# Computational notebook: a nanobody against a DUF2321 domain-containing protein

The target is a bacterial DUF2321 domain-containing protein, a family whose name marks a domain of unknown function.

Target sequence: MHENWYDTAQICLNGHIANARWVSRPQHNQDFCTKCGAKTIINCVACESPIRGYYHIPGVAAPNPRAVPAYCYNCGKAYPWTEAALKAARDLSDDLDGLSKEEKDKLKGTLDDLVKDSPQTAVAAGRFERLLSKAGKSASESFRQILVDVVSETAKKIIFPDR

The binder is a nanobody of 120 residues, numbered sequentially along the chain.

Starting design: EVQLAESGGGLVEPGGSLRLSCAASGRISDFLSMGWGRQAPGKQRELVATIVDDTVIYYVDSVKGRFTISRDNAKNTVYLQMNSLKPEDTAVYYCNARPGPSTRPSEKSWGQGTQVTVSS

Predicted starting complex, target first:
């Protein structure tokens, strides 16, 4: 074991952390999420790299992580909960009454940039916010429920500002 | 230990279809995930598709829209429906299964493979 190391996180398909210390605390391992019943995983679905959990520093006791990663650190592939949120957002976009087909396509076209925290994220978030406000307050709350935990902090501040 | 047996490979022309099957020695409902990988000549094996219960969680980008993974617990079988096949899909296709994360060892098991060849 190295001096500093990442434990493996056990996270359900809906993005709930079941055990942030799958290696060091195996007595807490569970195949199913106690919050939602979904099965848990420990590896990236594309490259099989372990999902990073609790970060061990010898002699330091830190709290368990509360946020789940959206993308794999090794290959960049979105984790299943990120993909599920993006799919739900696309499906909701298709169901909006207040937007044209072209506007729905533009809204969907921003989604990947909202979760990546890149230079394009603020531009994508601005486009998303403008189209979303045309669709109405009910749509805004639905997208918040789907996206607030998976979008980057940059996008979150623009689209879902703190109150 | 689980044994996985693939079938359904063969030679097909571009644009054609094949359906691969994977039979497991244990019950497929006992695994966390099942899926397919492939290895083309001179390349490393890549994951192609993964299903957890009835939920598909992964397709490699090159096969999205053309391949469909599914499972049938009653027949104890996992399938890969491959449509609109292209020469770059030529590979040995391997079934895989991973037990639940609480199971030790949690390592993925692989079958022996079935050859798929797409050529004109």
């Amino acid at each position: 074991m190295h001096e500093n190391w990442y434990d493996t996180a056990q996270i359900c398909l809906n993005g709930h952390i079941a055990n942030a210390r799958w290696v060091s605390r195996p007595q807490h391992n569970q195949d199913f999420c106690t919050k939602c019943g979904a099965k848990t995983i420990i590896n990236c679905v594309a490259c099989e790299s372990p999902i990073r959990g609790y970060y061990h520093i010898p002699g330091v006791a830190a709290p368990n992580p509360r946020a789940v990663p959206a993308y794999c650190y090794n290959c960049g592939k979105a984790y299943p909960w990120t993909e599920a949120a993006l799919k739900a957002a696309r499906d909701l976009s298709d169901d909006l009454d207040g937007l044209s087909k072209e506007e729905k396509d533009k809204l969907k076209g921003t989604l990947d940039d909202l979760v990546k925290d890149s230079p394009q994220t603020a531009v994508a978030a601005g486009r998303f916010e403008r189209l979303l406000s045309k669709a109405g307050k009910s749509a805004s709350e639905s997208f918040r429920q789907i996206l607030v935990d998976v979008v980057s902090e940059t996008a979150k501040k623009i689209i879902f500002p703190d109150r | 230990e689980v044994q996985l047996a693939e079938s359904g490979g063969g030679l097909v022309e571009p644009g054609g279809s094949l359906r691969l099957s994977c039979a497991a020695s244990g019950r497929i409902s006992d695994f966390l995930s099942m899926g397919w990988g492939r290895q083309a000549p001179g390349k490393q094996r890549e994951l192609v598709a993964t299903i957890v219960d009835d939920t598909v969680i992964y397709y490699v980008d090159s096969v999205k829209g053309r391949f469909t993974i599914s499972r049938d617990n009653a027949k104890n079988t996992v399938y890969l429906q491959m449509n609109s096949l292209k020469p770059e899909d030529t590979a040995v296709y391997y079934c895989n299964a991973r037990p639940g994360p609480s199971t030790r060892p949690s390592e993925k098991s692989w079958g022996q493979g079935t050859q798929v060849t797409v050529s004109s």

All structures and binding outcomes here are computed, not measured, and only experiments could confirm them.

In the starting model, all three CDRs meet the target, mostly at its loops. In CDR1, Leu32 lies against target Lys39, Thr40 and Ile41. In CDR2, Val52, Ile57 and Tyr58 cover a largely greasy patch that includes target Leu13, Val45, Ala46 and Pro80, while Asp53 sits by target Lys39. CDR3 is more polar: Ser102 hydrogen-bonds to target Asp31, Arg104 to the backbone of target Trp22, and Arg98 and Lys108 form salt bridges with target Glu48. Pro101 packs on target Gln10 and Ile42, and its backbone hydrogen-bonds to target Trp22. One blemish is framework Lys64, close to target Lys77 and of the same charge.

This starting design is the first reference. Each design below is compared with the reference of the moment.

## 1. p.Asp53Ser/Tyr59Phe/Gly100Ser/Lys108His

Two replacements fall in CDR2 and two in CDR3. Together they bring a predicted loss, and the reference stands. In the reference, Asp53 packs on target Lys39 and Lys108 pairs with target Glu48; Tyr59 has no steady contact, and Gly100 only grazes target Asp31. The variant has no reliable modelled placement, so its new contacts cannot be read. Serine lacks the charge that aspartate offers Lys39, which may contribute, but the four effects cannot be separated.

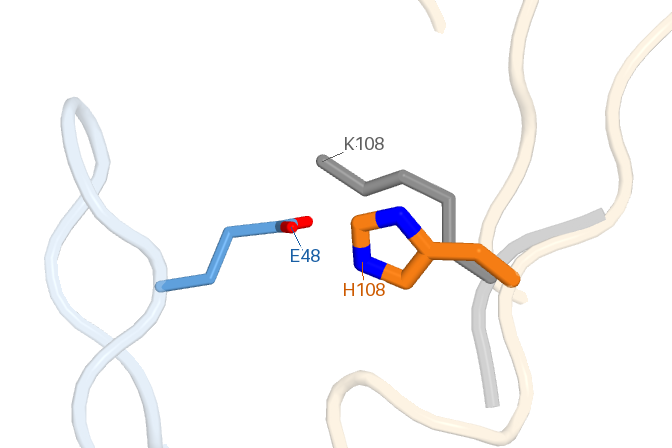
Gray marks the old side chain, orange the new one and blue the target in this close-up of p.Lys108His near target Glu48, with the variant laid onto the earlier pose. These views use one predicted model apiece and draw its polar contacts as dashes; some don't hold up in repeat predictions, and the text doesn't count them.

## 2. p.Ser29Phe/Asp53Arg/Ser102Arg/Ser106Gln

This design changes CDR1 once, CDR2 once and CDR3 twice. The outcome is a predicted loss, so nothing is carried forward. Ser29 and Ser106 have no steady target contact to lose. Asp53 does, at target Lys39, and Ser102 hydrogen-bonds to target Asp31 through both side chain and backbone. The model finds no dependable position for the variant. Arg53 would bring positive charge towards Lys39, a plausible source of repulsion. Arg102, by contrast, is opposite in charge to Asp31, so charge alone does not argue against it.

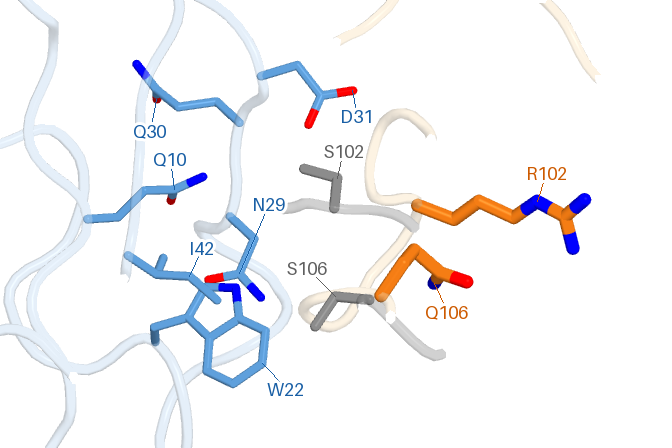
Close-up of p.Ser102Arg and p.Ser106Gln with target Trp22, Asp31 and Ile42 among the residues drawn, the variant laid onto the earlier pose.

## 3. p.Leu32Phe/Arg98Val

One replacement is in CDR1, the other at the start of CDR3. There is essentially no predicted change, and the reference is kept. Phe32 packs on the same target residues as Leu32 did: Lys39, Thr40 and Ile41. Val98 has no steady contact, so Arg98's salt bridge with target Glu48 is gone. Elsewhere, Ser102 loses its backbone hydrogen bond to target Asp31 but packs on target Trp22, while Pro105 now packs on target Asn43 and Glu48. These new contacts may offset the lost charge pair.

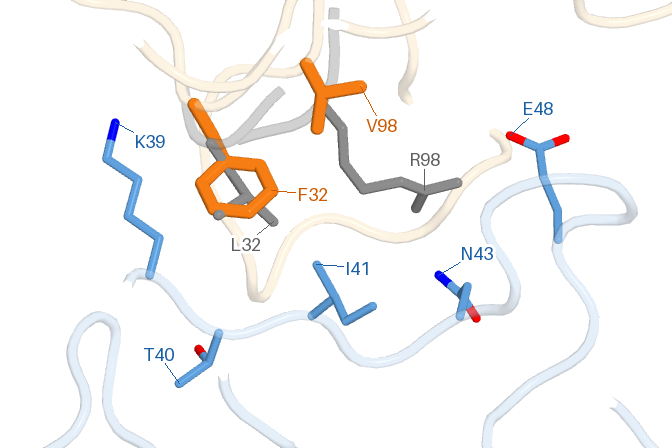
Close-up of p.Leu32Phe and p.Arg98Val with target Lys39, Thr40, Ile41, Asn43 and Glu48.

## 4. p.Asp53Glu/Ile57Phe

Both replacements lie in CDR2, and each keeps the general character of the original side chain while enlarging it. The pair gives a predicted loss; the reference is unchanged. Asp53 had packed on target Lys39, and Ile57 on target Leu13, Val45 and Pro80. No trustworthy arrangement emerges for the variant. Since charge and greasiness are preserved, added size is a reasonable suspect, though the pair does not show which position matters more.

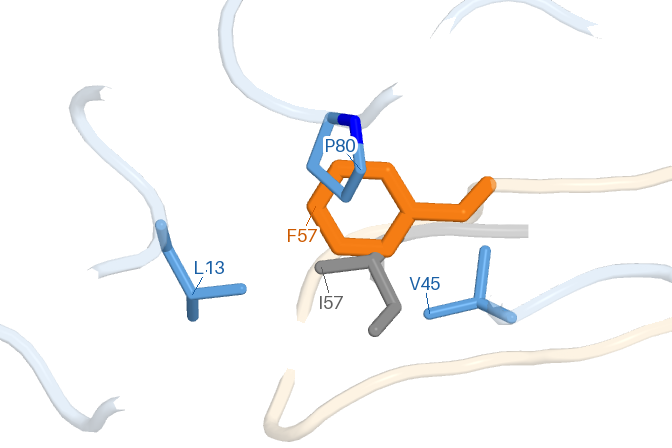
Close-up of p.Ile57Phe with target Leu13, Val45 and Pro80.

## 5. p.Ile57Asp/Tyr58Leu/Arg98Val/Ser102Pro

CDR2 and CDR3 each take two replacements. Binding is predicted to suffer a loss, and the reference remains in place. Ile57 and Tyr58 had covered target Val45 together, with Ile57 also on Leu13 and Pro80, and Tyr58 on Ala46 and Lys77. Arg98 had paired with target Glu48, and Ser102 had hydrogen-bonded to target Asp31. The variant's own contacts are unresolved. A charged aspartate is probably a poor substitute for isoleucine among Leu13, Val45 and Pro80, but three other changes accompany it.

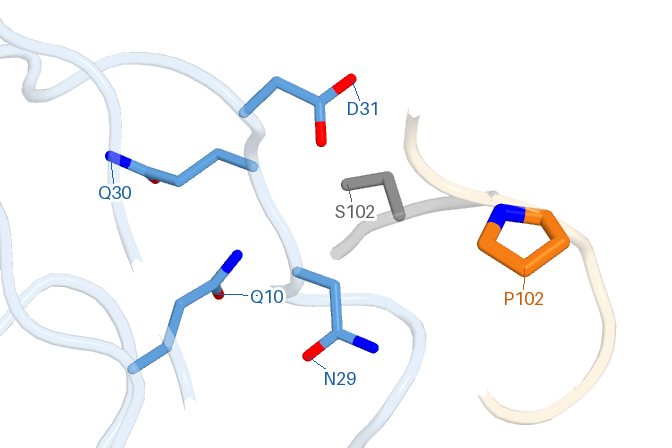
Close-up of p.Ser102Pro with target Gln10, Asn29, Gln30 and Asp31, the variant laid onto the earlier pose.

## 6. p.Val52Arg/Ile57Glu/Arg104Asp/Lys108Asp

All four replacements introduce or reverse charge, two in CDR2 and two in CDR3. The result is a predicted loss, and the reference holds. Val52 had packed on target Leu13 and Lys39, and Ile57 on Leu13, Val45 and Pro80. Arg104 had hydrogen-bonded to the backbone of target Trp22, and Lys108 had paired with target Glu48. The variant cannot be placed with confidence. Like charges now plausibly oppose each other, with Arg52 near Lys39 and Asp108 near Glu48.

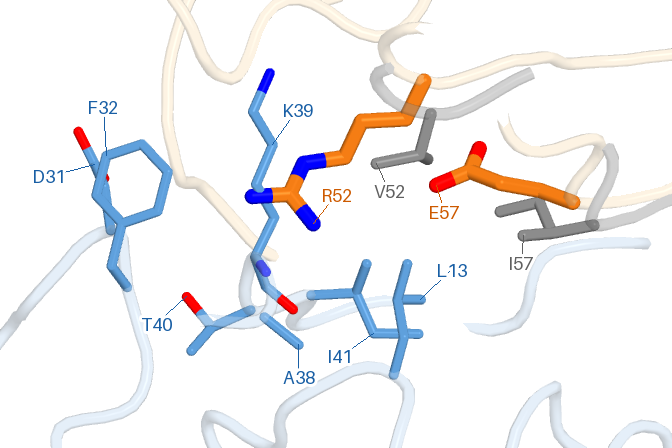
Close-up of p.Val52Arg and p.Ile57Glu with target Leu13, Lys39 and Thr40 among the residues drawn, the variant laid onto the earlier pose.

## 7. p.Phe31Gly/Pro101Ile

One replacement trims CDR1; the other alters CDR3. This design shows a predicted gain and becomes the new reference, carrying Gly31 and Ile101 forward. Phe31 had only grazed target Lys39, and Gly31 makes no steady contact. The binder shifts: Pro101 had touched target Gln10 and Ile42 and hydrogen-bonded through its backbone to Trp22, whereas Ile101 packs on target Lys39, Thr40 and Ile41. Pro105 gains packing on target Asn43 and Glu48, while Val52 leaves Leu13 and Ser102 loses its backbone bond to Asp31. Isoleucine's greasy side chain may suit Ile41, but the pair is not separated.

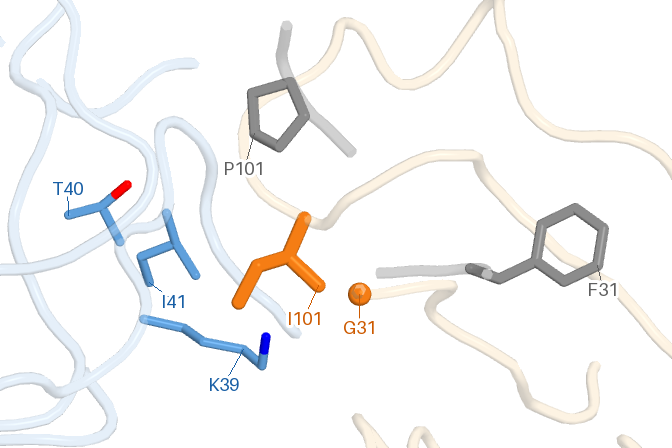
Close-up of p.Phe31Gly and p.Pro101Ile with target Lys39, Thr40 and Ile41, the old binder laid onto the new pose.

## 8. p.Gly31Leu/Leu32Asn/Ile101Pro/Ser106Asn

Two neighbors in CDR1 change, along with two positions in CDR3, where proline returns at 101. The design earns a predicted gain, and all four replacements enter the reference. The pose shifts again. Leu31 only skims target Lys39, but Asn32, where leucine had no steady contact, hydrogen-bonds to the backbone of target Thr40. Pro101 packs on target Gln10, Thr40 and Ile42 and regains its backbone bond to Trp22; Asn106 packs on Trp22 and Ile42. CDR2 recovers contacts with Leu13, Pro80 and Lys77, while Ser102 gives up hydrogen bonds to Gln10 and Thr40. Asparagine's polarity plausibly helps at position 32, within a gain shared by four changes.

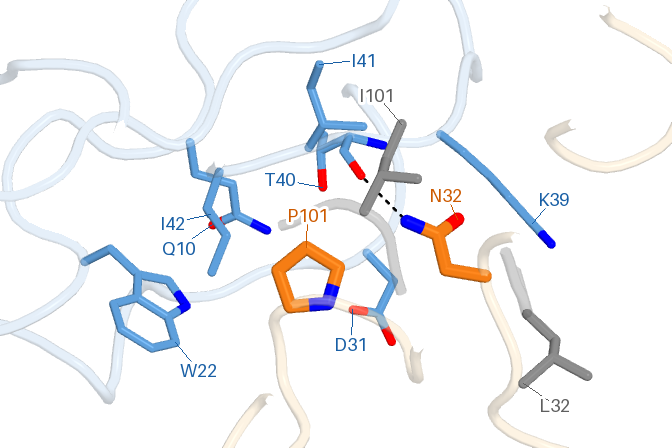
Close-up of p.Leu32Asn and p.Ile101Pro with target Trp22, Thr40 and Ile42 among the residues drawn, the old binder laid onto the new pose.

## 9. p.Arg98Tyr/Gly100Tyr

Both replacements put tyrosine into CDR3. The prediction is level with the reference, which therefore stays. Arg98 had hydrogen-bonded to target Asn43 and paired with Glu48; Tyr98 hydrogen-bonds to Glu48 and packs on it. Gly100 had barely met target Asp31, while Tyr100 packs on Asp31, Phe32 and Lys39 and hydrogen-bonds to Lys39. In exchange, Arg104 loses its bond to the backbone of Trp22, and Asn106 its packing on Ile42. The larger side chains add contacts, perhaps balanced by those losses.

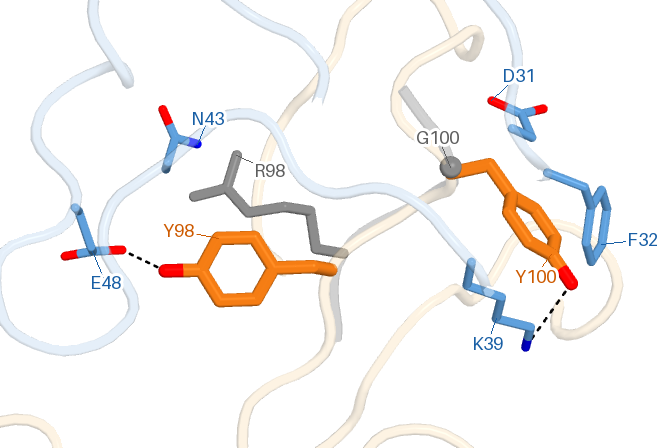
Close-up of p.Arg98Tyr and p.Gly100Tyr with target Asp31, Phe32, Lys39, Asn43 and Glu48.

## 10. p.Tyr58Val/Tyr59Phe/Ser102Arg/Arg104Val

CDR2 loses two tyrosines, and CDR3 gains an arginine at 102 while losing one at 104. The outcome is a predicted gain, so all four replacements join the reference. Val58 keeps target Val45 and Ala46 but drops Lys77; Phe59 has no steady contact. Arg102 forms a salt bridge with target Asp31 and packs on Asn29, Gln30 and Asp31, replacing serine's hydrogen bonds. Val104 still packs on Trp22 without arginine's bond to its backbone. Asn32 and Val52 gain backbone hydrogen bonds to target Lys39, Thr50 packs on Val45, and Asp53 loses its salt bridge with Lys39. The opposite charges of Arg102 and Asp31 offer a likely, but not isolated, contribution.

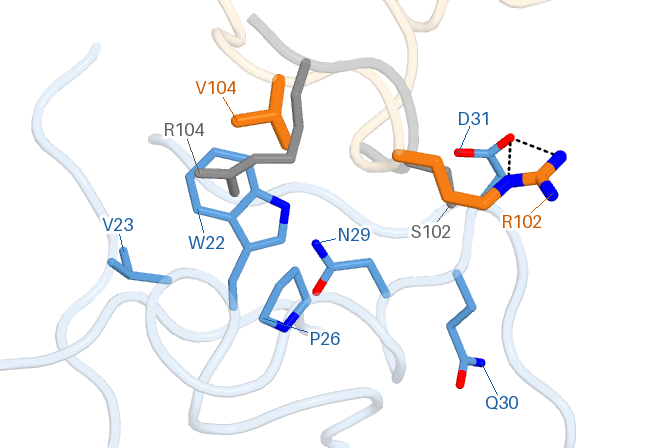
Close-up of p.Ser102Arg and p.Arg104Val with target Trp22, Asn29, Gln30 and Asp31 among the residues drawn.

## 11. p.Thr50Tyr/Val58Leu

Two CDR2 side chains grow larger. A large predicted loss follows, leaving the reference as it was. Thr50 had packed on target Val45, and Val58 on Val45 and Ala46. The model no longer settles on a credible placement. Both enlarged side chains face the same small patch, so crowding is a fair inference, with no way to apportion it.

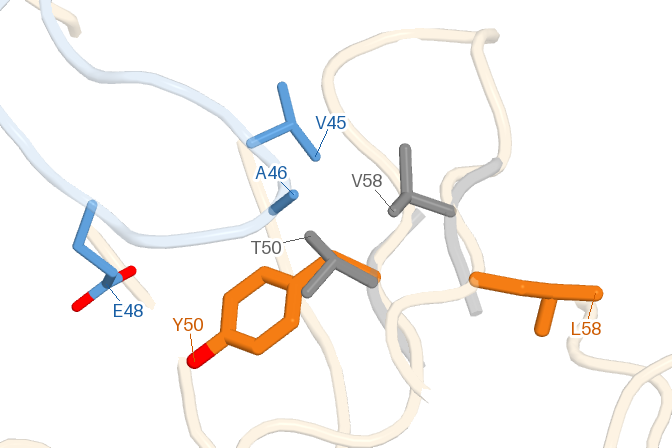
Close-up of p.Thr50Tyr and p.Val58Leu with target Val45, Ala46 and Glu48, the variant laid onto the earlier pose.

## 12. p.Val58Lys/Pro101Leu

One replacement is in CDR2, the other in CDR3. Predicted binding takes a large loss, and neither change is kept. Val58 had rested on target Val45 and Ala46; Pro101 had packed on target Gln10 and Asp31, with a backbone hydrogen bond to Trp22. The variant's position is too uncertain to show what replaces these contacts. Lysine's charge is likely unwelcome beside Val45 and Ala46, though the leucine may matter too.

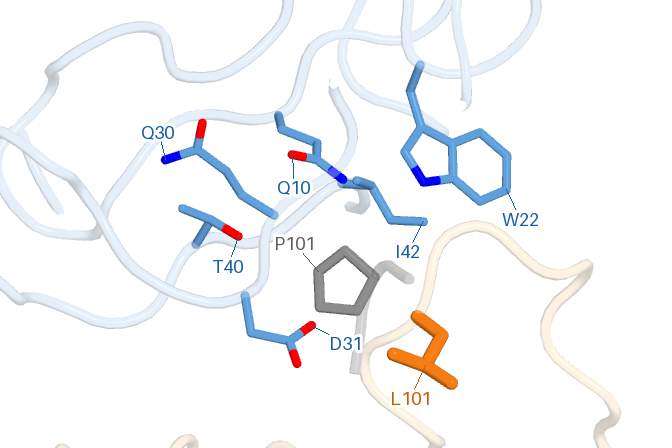
Close-up of p.Pro101Leu with target Gln10, Trp22, Asp31 and Ile42 among the residues drawn, the variant laid onto the earlier pose.

## 13. p.Asn32Asp/Val56Gly

Here CDR1 gains a charge and CDR2 loses a side chain. The design shows a large predicted loss, and the reference persists. Asn32 had hydrogen-bonded to the backbone of target Thr40 and, through its own backbone, to Lys39. Val56 had packed on target Leu13 and Pro80. No confident model of the variant is available. Glycine has no side chain to cover Leu13 and Pro80, a probable cost, while the effect of Asp32 remains unclear.

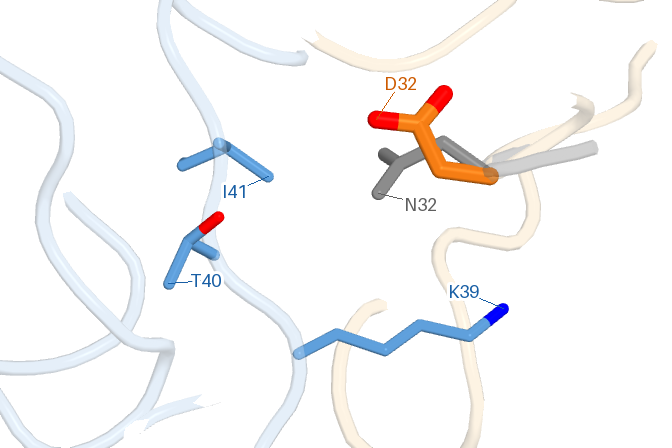
Close-up of p.Asn32Asp with target Lys39, Thr40 and Ile41, the variant laid onto the earlier pose.

## 14. p.Asp53Ser/Arg102Leu/Asn106Thr/Lys108Arg

One CDR2 replacement accompanies three in CDR3. The combination produces a large predicted loss, and the reference is retained. This time the contacts are visible. Ser53 grazes target Leu13 just as Asp53 did. Leu102 still packs on Asn29, Gln30 and Asp31 and adds a backbone hydrogen bond to Asp31, but the salt bridge is gone. Thr106 keeps Trp22 and loses Ile42; Val104 no longer packs on Trp22. Arg108 keeps the salt bridge with Glu48 but not the packing. Leucine's lack of charge opposite Asp31 may matter, though so many surviving contacts leave the size of the loss only partly explained.

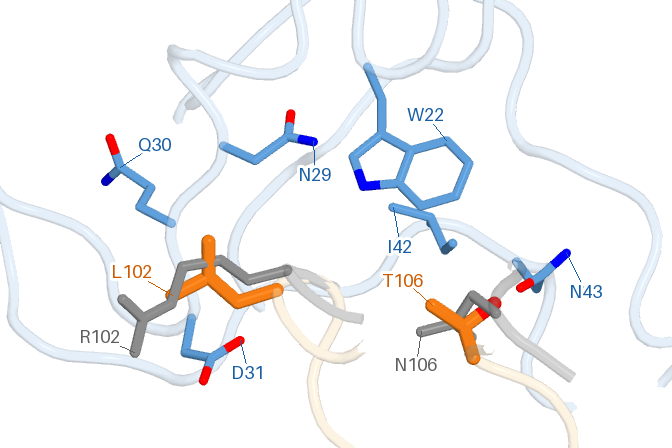
Close-up of p.Arg102Leu and p.Asn106Thr with target Trp22, Asn29, Asp31 and Ile42 among the residues drawn.

## 15. p.Val56Ser/Val58Ile/Gly100Leu/Val104Leu

Two replacements touch CDR2 and two touch CDR3. This too is a large predicted loss, and the reference does not move. Ser56 keeps target Leu13 but loses Pro80, and Ile58 holds both Val45 and Ala46. Leu100 packs on Asp31, and Leu104 packs on Trp22 and Val23. Meanwhile, Pro101 loses Gln10, and Arg102 loses Asn29 and Gln30. Serine is more polar than valine beside Pro80, but the contacts do not account for so large a drop.

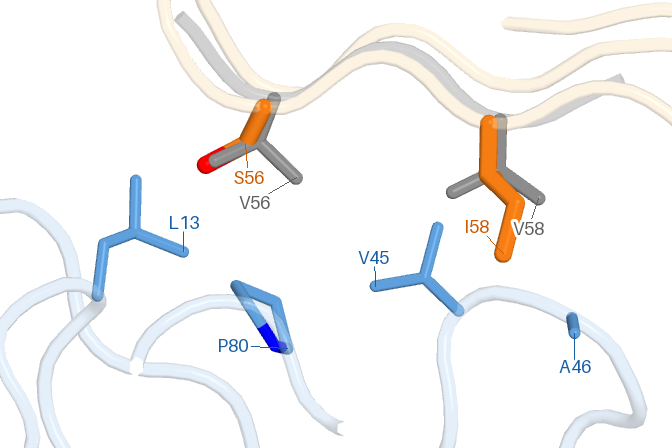
Close-up of p.Val56Ser and p.Val58Ile with target Leu13, Val45, Ala46 and Pro80.

## The best design and what this target wants

The best design overall is design 10, with a large predicted gain over the starting design. Relative to that start, it carries p.Phe31Leu/Leu32Asn/Tyr58Val/Tyr59Phe/Ser102Arg/Arg104Val/Ser106Asn.

Final design: EVQLAESGGGLVEPGGSLRLSCAASGRISDLNSMGWGRQAPGKQRELVATIVDDTVIVFVDSVKGRFTISRDNAKNTVYLQMNSLKPEDTAVYYCNARPGPRTVPNEKSWGQGTQVTVSS

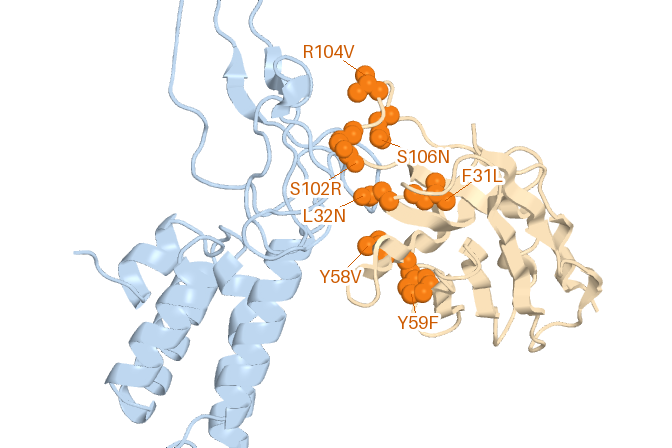
The whole final complex, with the target in pale blue, the binder in pale orange and the side chains that differ from the start as orange spheres.

Every design combined replacements, so these lessons describe what the predictions favor, not proven single effects.

In CDR2, they favor compact, greasy side chains at 52, 56 and 58 against target Leu13, Val45, Ala46 and Pro80. Valine at 58 belongs to a gain; leucine, lysine and isoleucine there all appear in losing combinations, even though isoleucine keeps the contacts. Charge at 52 or 57 and glycine at 56 are also best avoided.

In CDR1, a polar, uncharged asparagine at 32 suits the backbone of target Thr40. Phenylalanine was tolerated there in the earlier pose, while aspartate appears only in a losing pair.

In CDR3, arginine at 102 suits target Asp31 in the final setting, but the same residue also appears in an early loss, so its surroundings matter. Valine at 104 and asparagine at 106 accompany gains beside Trp22. Proline at 101 fits the final pose, although isoleucine took part in an earlier gain. Lysine at 108 pairs with target Glu48, and every replacement tried there sits in a losing combination, even charge-preserving arginine. Position 98 looks more forgiving: valine and tyrosine each appear in a design level with its reference.

Finally, the predictions favor keeping added positive charge away from target Lys39 and Lys77, and placing it near Asp31 and Glu48 instead. Preserved contacts alone do not guarantee preserved predicted binding.